# A helical minibinder on the surface of MraZ

A lysine near the end of a helix stood out on this face of MraZ, a transcriptional regulator from Chloroflexota. The starting binder, a 69-residue design with three helices, wrapped it in polar side chains. All structures and outcomes here were computed, and no binding was measured.

Target sequence: MWGIVGGNAAMLGGQYECRLDQKGRIAVPAKLRKEFDAGLVLTRGVDKCLVLYSPTEWQKVAEKHSYSPFSPSKERMLNRLMFANSYELGLDGQGRIQIPPPLREHAQITDAVVIIGQNTYAEVWSKEQWDNQKLLIDEQAWQLAEGIEKR

Starting binder: SMTEEEKLALFDELAEIVIAKARERKDTDVASHRLIMGFAAGYLWPGDEDEQRRQADRFARRLLEDLAR

Modelled complex:
Amino acid sequence: MWGIVGGNAAMLGGQYECRLDQKGRIAVPAKLRKEFDAGLVLTRGVDKCLVLYSPTEWQKVAEKHSYSPFSPSKERMLNRLMFANSYELGLDGQGRIQIPPPLREHAQITDAVVIIGQNTYAEVWSKEQWDNQKLLIDEQAWQLAEGIEKR
Amino acid sequence: SMTEEEKLALFDELAEIVIAKARERKDTDVASHRLIMGFAAGYLWPGDEDEQRRQADRFARRLLEDLAR
Repeated sequence: MWGIVGGNAAMLGGQYECRLDQKGRIAVPAKLRKEFDAGLVLTRGVDKCLVLYSPTEWQKVAEKHSYSPFSPSKERMLNRLMFANSYELGLDGQGRIQIPPPLREHAQITDAVVIIGQNTYAEVWSKEQWDNQKLLIDEQAWQLAEGIEKR
Repeated sequence: SMTEEEKLALFDELAEIVIAKARERKDTDVASHRLIMGFAAGYLWPGDEDEQRRQADRFARRLLEDLAR
């Protein structure tokens, strides 16, 4: 029954390595490029990473925080923060995007990059920060196991 | 110039706005709201990524609890 319609809700998965070139560009993995043919949005992440959205997925995020110029000041602040941290980008003829300098600074991207598919979005990490994130995940798992034991 | 108490108060005010809208819409996509609150944490605790993550995670837990009720 289901699966007969070639349903192509993009499910972004996998880990892909690439490098930042001298013009500040990374190649989007070929397996992911179809989702970004119409463009993409790159934002800073909560962690030392970037978040990569298709235009469709970004619109779902953005519409949750659509405020007017006449909204209260705190709502306007949230709106400014969201859009000031987000960049609409397009793939060049070789499937690359140029990462804005503020985002490179945030994620500490200077050379080796790892792109991680996350179902409806992707994350962009420096290789070093990705390795650190794996260490933090291991530490958090240990702390959780220890907390359960102390209950 | 902002004290830590003032930063926390502002963060929590912004968090309440996001939580109230998520509650109104019954929006279970906590990750997108956590991302938005991460931008606020980045503004309030620039350069302190551990504090930013802690506050975004605290927000996410609060939102999950609110939506479960």

That lysine was the target's Lys64, paired with the binder's Asp27 and Asp29. Binder helix 1 lay along the target's Lys74, Met77 and Leu78, helix 2 reached toward Arg44, Leu81 and Met82, and helix 3 faced the loop bearing Val46, Asp47 and Lys48. Each step made replacements in the binder and was compared with the parent, the best design up to that point.

## The Asp47 loop and the helical face

In step 1, the predicted outcome of R53Y was a loss of binding. The binder's Arg53 had formed a salt bridge with the target's Asp47, whereas tyrosine only grazed Val46 and Asp47, and the binder's Ala56 came away from Val46. An ion pair had apparently been given up for little in return, and the parent stayed.

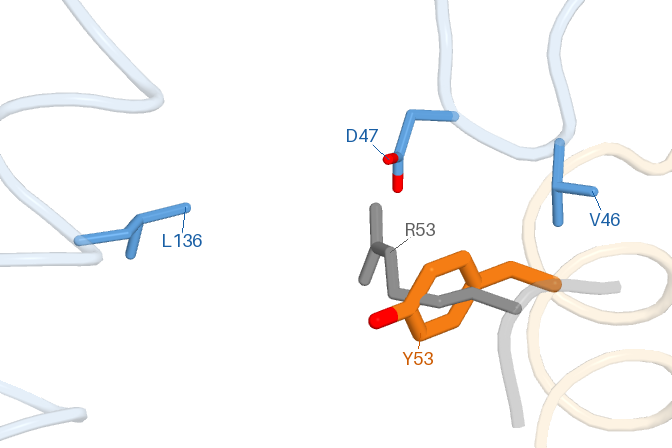
R53Y beside the target's Val46 and Asp47, with the old side chain gray, the new one orange and target residues blue. Only one of the repeated predictions is pictured each time, with dashes for its possible hydrogen bonds; a bond that most other predictions lack is treated as absent in the text.

After A40L and R53Q in step 2, the modelled interface was plausibly far less stable. The binder's Ala40 had just reached the target's Leu81, and Arg53 had paired with Asp47, but the variant could not be placed reliably on the target. Leucine may have crowded a tight spot, and glutamine lacks the charge for a salt bridge, though their effects could not be separated.

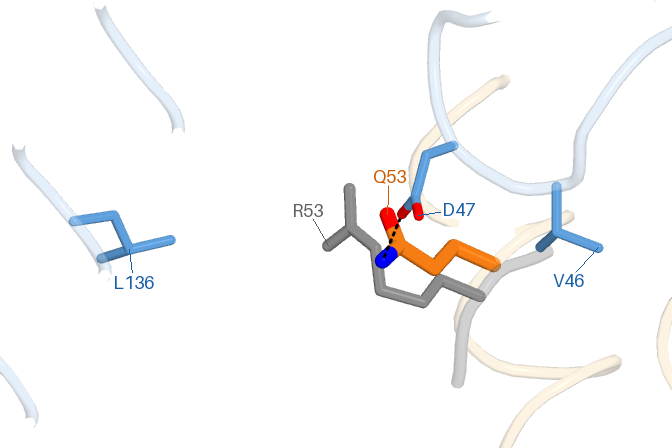
R53Q with the target's Val46 and Asp47.

L14K with A56E, step 3, appeared highly detrimental to predicted binding. The binder's Leu14 had rested against the target's Lys74, Met77 and Leu78, and Ala56 against Val46. No dependable binding mode emerged. Both replacements put charges at largely nonpolar contacts, where shedding water is costly, so either could have been responsible.

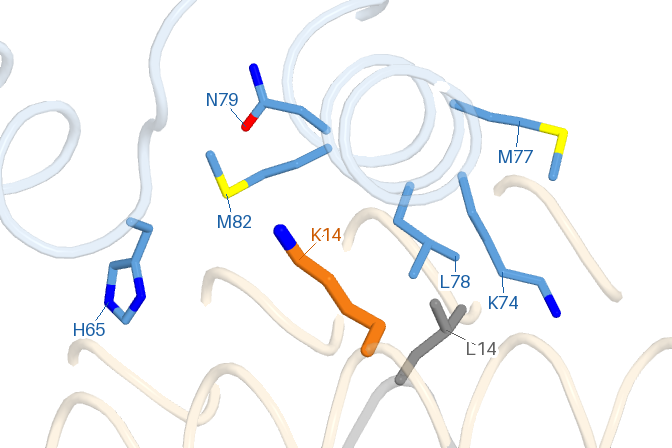
L14K near the target's Lys74, Met77 and Leu78.

The computed outcome of D27E and L35R in step 4 was a large loss of binding. The binder's Asp27 had paired with the target's Lys64, and Leu35 had leaned on the target's Tyr53. The new complex was too uncertain to interpret. Glutamate keeps the charge with a longer reach, while arginine brings charge to a hydrophobic contact; I suspected the arginine, but it was never tested alone.

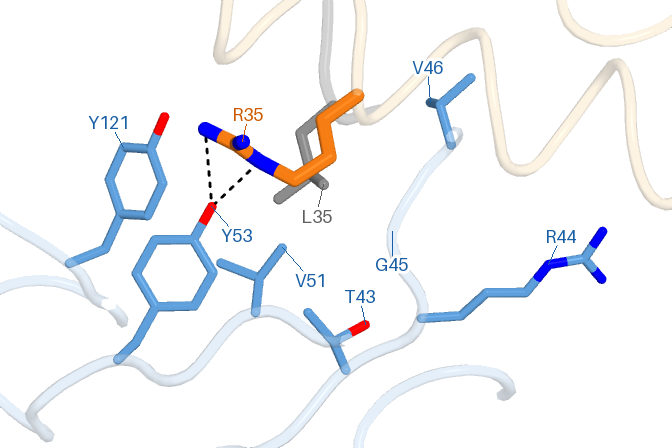
L35R near the target's Gly45, Val46 and Tyr53.

With E13L in step 5, the predicted interface was plausibly less stable. The binder's Glu13 had made a salt bridge to the target's Lys74, which leucine hardly reached. Elsewhere, binder Lys21 gained a hydrogen bond to the target's Ser66 backbone and binder His33 met His65, but the Arg53 bridge to Asp47 disappeared. The lost ion pairs probably outweighed those gains, and the starting design remained the parent.

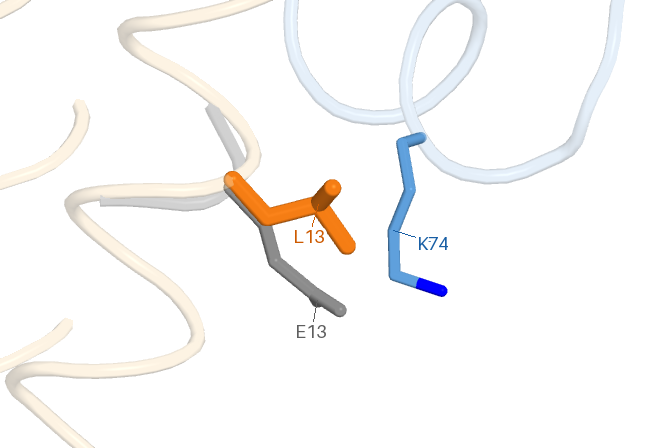
E13L opposite the target's Lys74.

## The Arg44 pocket and the Lys64 rim

F39W with R53I, step 6, appeared beneficial to predicted binding. The binder's Phe39 had sat among the target's Arg44, Leu81, Met82 and Asn85. Tryptophan kept those neighbours, extended to Thr43 and Trp58, and hydrogen-bonded to the Arg44 backbone. An indole offers both a broader ring and an NH donor, which seemed to suit this partly polar pocket.

The binder's Ile53 exchanged the Asp47 salt bridge for nonpolar contact with the target's Val46. Binder Leu35 also reached Gly45, while Ala56 drew back from Val46. The credit belonged to the pair, and both replacements were carried forward.

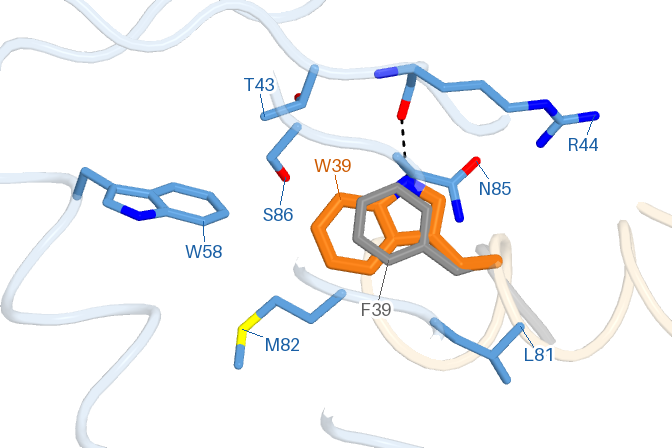
F39W among the target's Thr43, Arg44, Trp58, Leu81, Met82 and Asn85.

In step 7, the predicted outcome of K21R was no real change in binding. In this parent, the binder's Lys21 only brushed the target's Lys64 and Ser66. Arginine hydrogen-bonded to both backbones and lay against Tyr67. The added contacts did not explain the flat result, and the replacement was not kept.

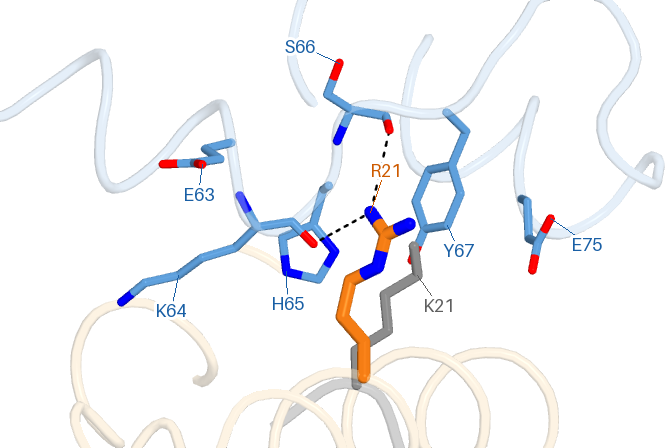
K21R beside the target's Lys64, Ser66 and Tyr67.

After V18H and A56V in step 8, the computed interface was plausibly much less stable. Binder His18 kept valine's contact with the target's Leu78 and added His65, while binder Val56 closed on Val46. The binder's Ser32 gained a hydrogen bond to His65, and its Arg34 left Val46. These shifts hardly accounted for so large a drop. Burying a polar imidazole or crowding helix 3 might have been the cause.

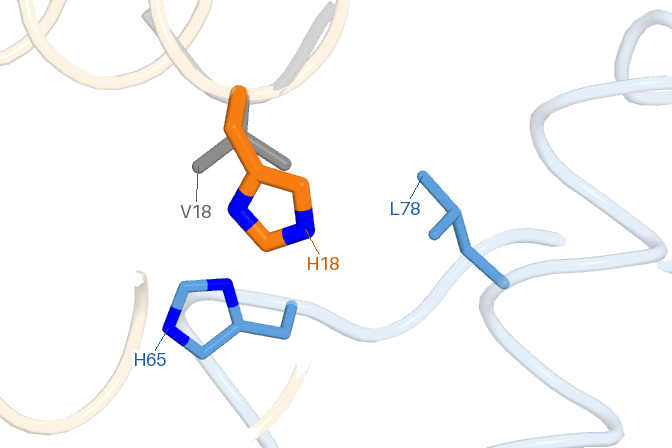
V18H with the target's His65 and Leu78.

R25H, step 9, appeared inconsequential for predicted binding. The binder's Arg25 had lain against the target's Lys64 and hydrogen-bonded to its backbone. The shorter histidine made no lasting contact, while binder Ala56 returned to Val46. The arginine's contribution therefore seemed modest or easily offset, and the parent was unchanged.

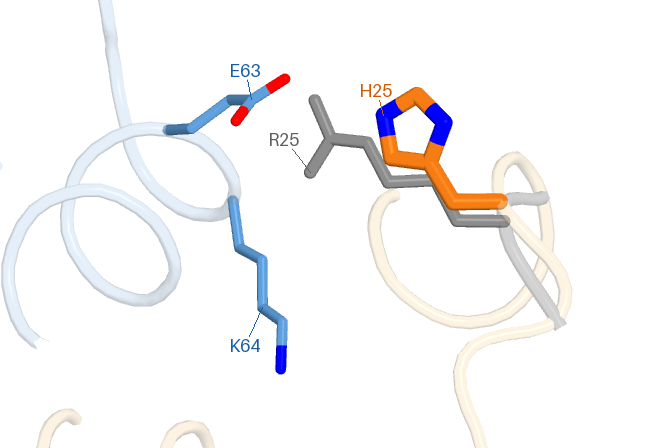
R25H near the target's Glu63 and Lys64.

## Around Val46, Asp47 and Lys48

The modelled outcome of E49L and I53Y in step 10 was a large loss of binding. Binder Leu49 still touched the target's Lys48 but could not keep the glutamate's salt bridge. The binder's new Tyr53 lay against Asp47 in place of isoleucine's contact with Val46. Tyrosine had also fared poorly here in step 1, though this time the leucine could have shared the blame.

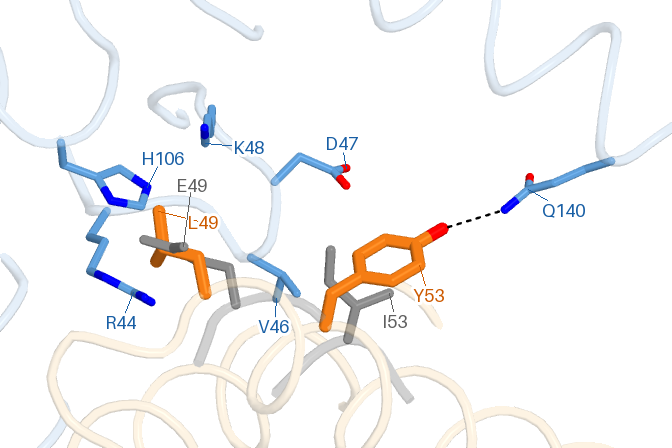
E49L and I53Y along the target's Val46, Asp47 and Lys48.

With E49Q in step 11, the predicted interface was plausibly more stable. The binder's Gln49 gave up the salt bridge to the target's Lys48 but stayed against it, and hydrogen-bonded to both the side chain and backbone of His106. Binder Ile53 also gained contact with Asp47. An amide can donate hydrogen bonds as well as accept them, which probably let it satisfy partners that neither glutamate nor leucine could. This design became the parent.

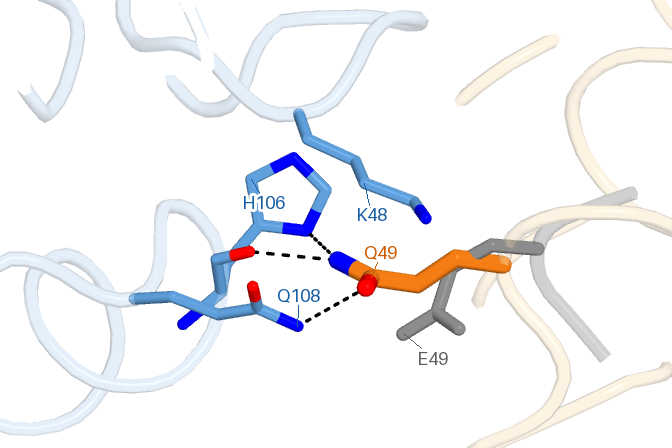
E49Q with the target's Lys48, His106 and Gln108.

R34Y, step 12, appeared detrimental to predicted binding. The binder's Arg34 had lain along the target's Val46 and formed a salt bridge with Asp47; tyrosine kept only the Val46 contact. Binder Gln49 lost its bonds to His106, and Ile53 left Asp47, although Ser32 gained contacts with Val61 and His65. I inferred that the arginine helped hold the binder against this loop, and it stayed.

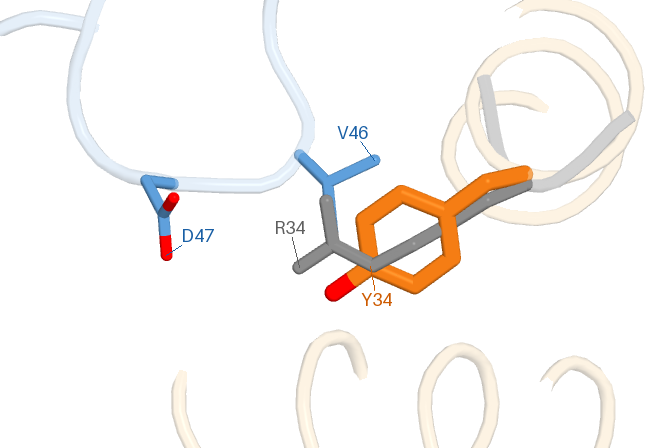
R34Y beside the target's Val46 and Asp47.

## The His65 to Leu81 surface and helix 3

In step 13, the computed outcome of K21R with I36V was a gain in binding. Binder Arg21 made the same contacts that lysine had in this parent, with the target's Ser66 backbone and Tyr67. Binder Val36 met His65 as isoleucine had, and Ser32 gained a hydrogen bond to that histidine.

The smaller valine may have let helix 2 settle closer. K21R had been neutral alone, but in a different parent, so the valine could not be given sole credit. Both were carried forward.

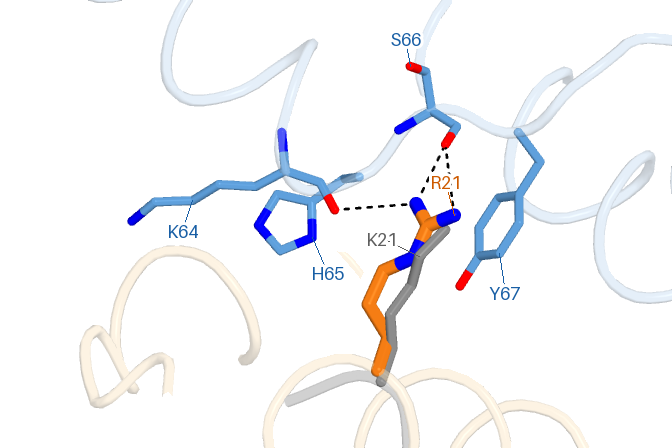
K21R with the target's His65, Ser66 and Tyr67.

After I17Y and Q52Y in step 14, the modelled interface was plausibly far less stable. The binder's Ile17 had fitted among the target's Tyr67, Lys74, Glu75 and Leu78; tyrosine hydrogen-bonded to Glu75 but lost Tyr67 and Lys74. Binder Tyr52 forfeited glutamine's hydrogen bond to the target's Arg44.

Along binder helix 1, Leu10, Val18 and Arg21 also lost contacts, with Lys74, Leu78 and Ser66 respectively. This suggested that added bulk had shifted the helix, although neither tyrosine was tested alone.

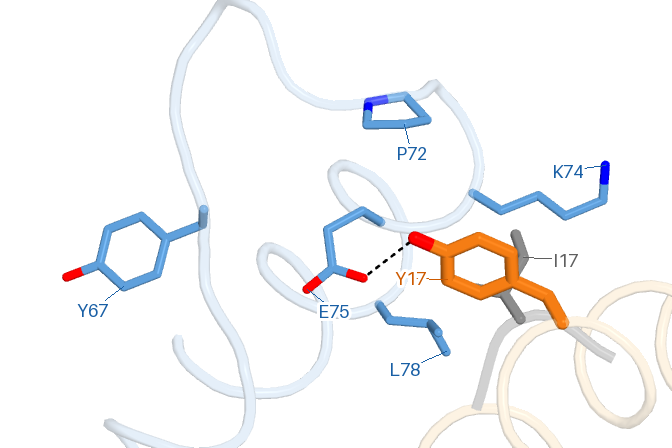
I17Y among the target's Tyr67, Lys74, Glu75 and Leu78.

Y43M, step 15, appeared inconsequential for predicted binding. The binder's Met43 covered the target's Met77 and Leu81 just as tyrosine had. Nonpolar surface seemed to matter more here than a ring or hydroxyl, and the parent kept its tyrosine.

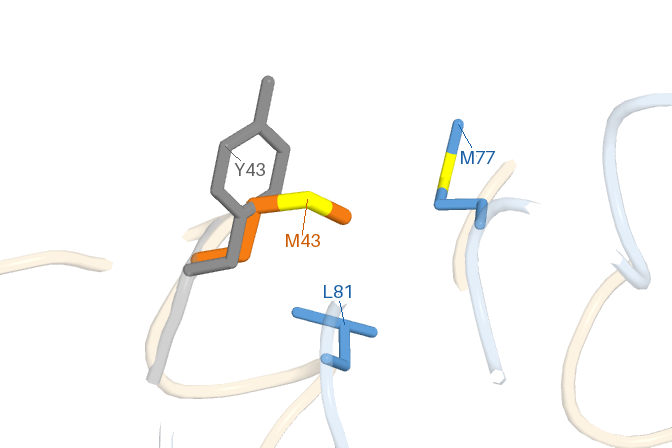
Y43M against the target's Met77 and Leu81.

The predicted outcome of R61E in step 16 was no real change in binding. Neither arginine nor glutamate at this position on binder helix 3 made persistent contact with the target, which probably explained why a charge reversal was tolerated. It was not retained.

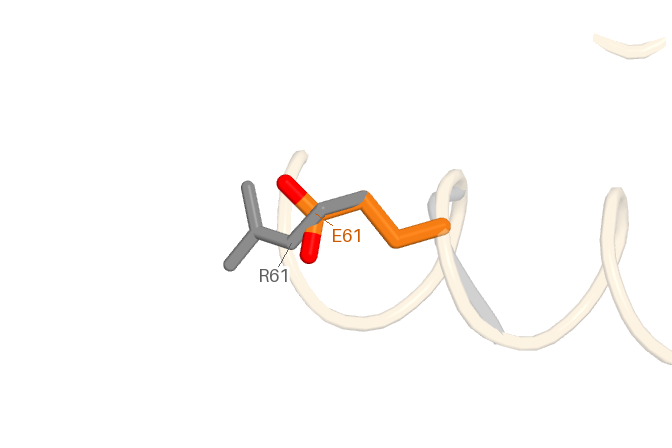
R61E, with no target residue close enough to be drawn.

## Tyr67, Trp58 and the Val46 edge

With R21K and W39F in step 17, the computed interface was plausibly less stable. Binder Lys21 lost the arginine's hold on the target's Ser66 and Tyr67. Binder Phe39 still occupied the pocket, but no longer reached Trp58 or hydrogen-bonded to Thr43 and the Arg44 backbone. At the target's His65, a bond from binder His33 replaced the one from Ser32. The result was consistent with the indole being useful, but it did not isolate that effect, and neither reversion was kept.

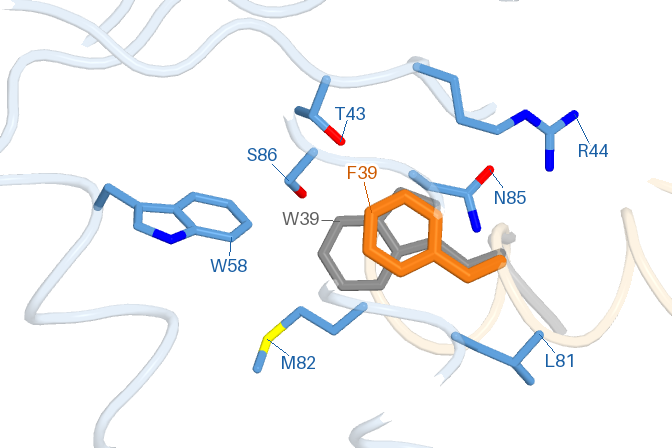
W39F among the target's Thr43, Arg44, Trp58, Leu81 and Met82.

R34Q with A56T, step 18, appeared detrimental to predicted binding. Binder Gln34 stayed against the target's Val46 but lost the salt bridge to Asp47, while Thr56, like alanine, only skimmed Val46. The binder's Ile53 left Val46 and Asp47, and its Tyr43 left Met77. As in step 12, removing the arginine coincided with a looser hold on the loop, though threonine may have contributed. The parent stood.

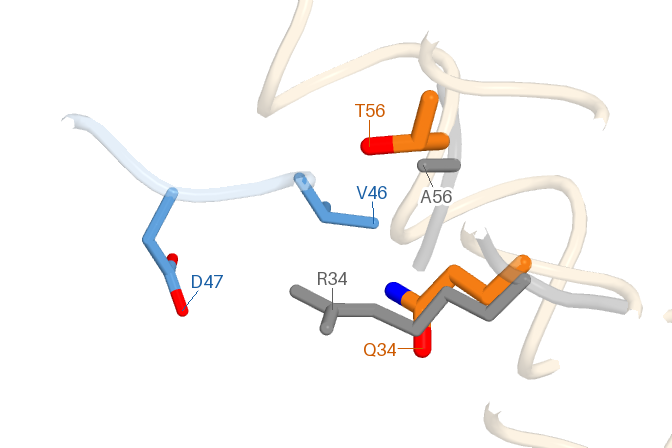
R34Q and A56T near the target's Val46 and Asp47.

## The whole interface

The best design came from step 13 and carried K21R, I36V, F39W, E49Q and R53I. Its interface was modelled with confidence, and its predicted binding was far better than that of the start.

Final binder: SMTEEEKLALFDELAEIVIARARERKDTDVASHRLVMGWAAGYLWPGDQDEQIRQADRFARRLLEDLAR

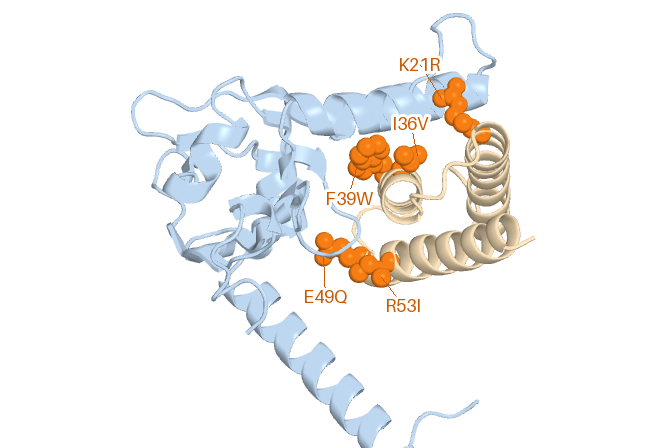
The final complex, with the target pale blue, the binder pale orange and side chains that differ from the start as orange spheres.

The predictions favored aliphatic side chains at binder positions 10, 14, 17 and 18, along the target's Lys74 to Leu78 surface, with Glu13 pairing with Lys74. On helix 2, the best design placed Leu35 against the target's Tyr53, Val36 against His65, and Trp39 in the Arg44 pocket, where it both filled space and hydrogen-bonded. Tyrosine or methionine served equally at 43.

Around this core, the models favored Arg34 opposite the target's Asp47 and a neutral amide at 49 for His106. The best design also kept Gln52 on Arg44, Ile53 on Val46, Arg21 on Ser66 and Tyr67, and Asp27 and Asp29 around Lys64. Binder positions 25 and 61 tolerated the replacements tried.

The predictions argued against removing the charge at binder position 13 or 34, and against tyrosine at 53. On the weaker evidence of paired replacements, they also disfavored charges at 14, 35 and 56, histidine at 18, and added bulk at 17, 40, 52 and 56.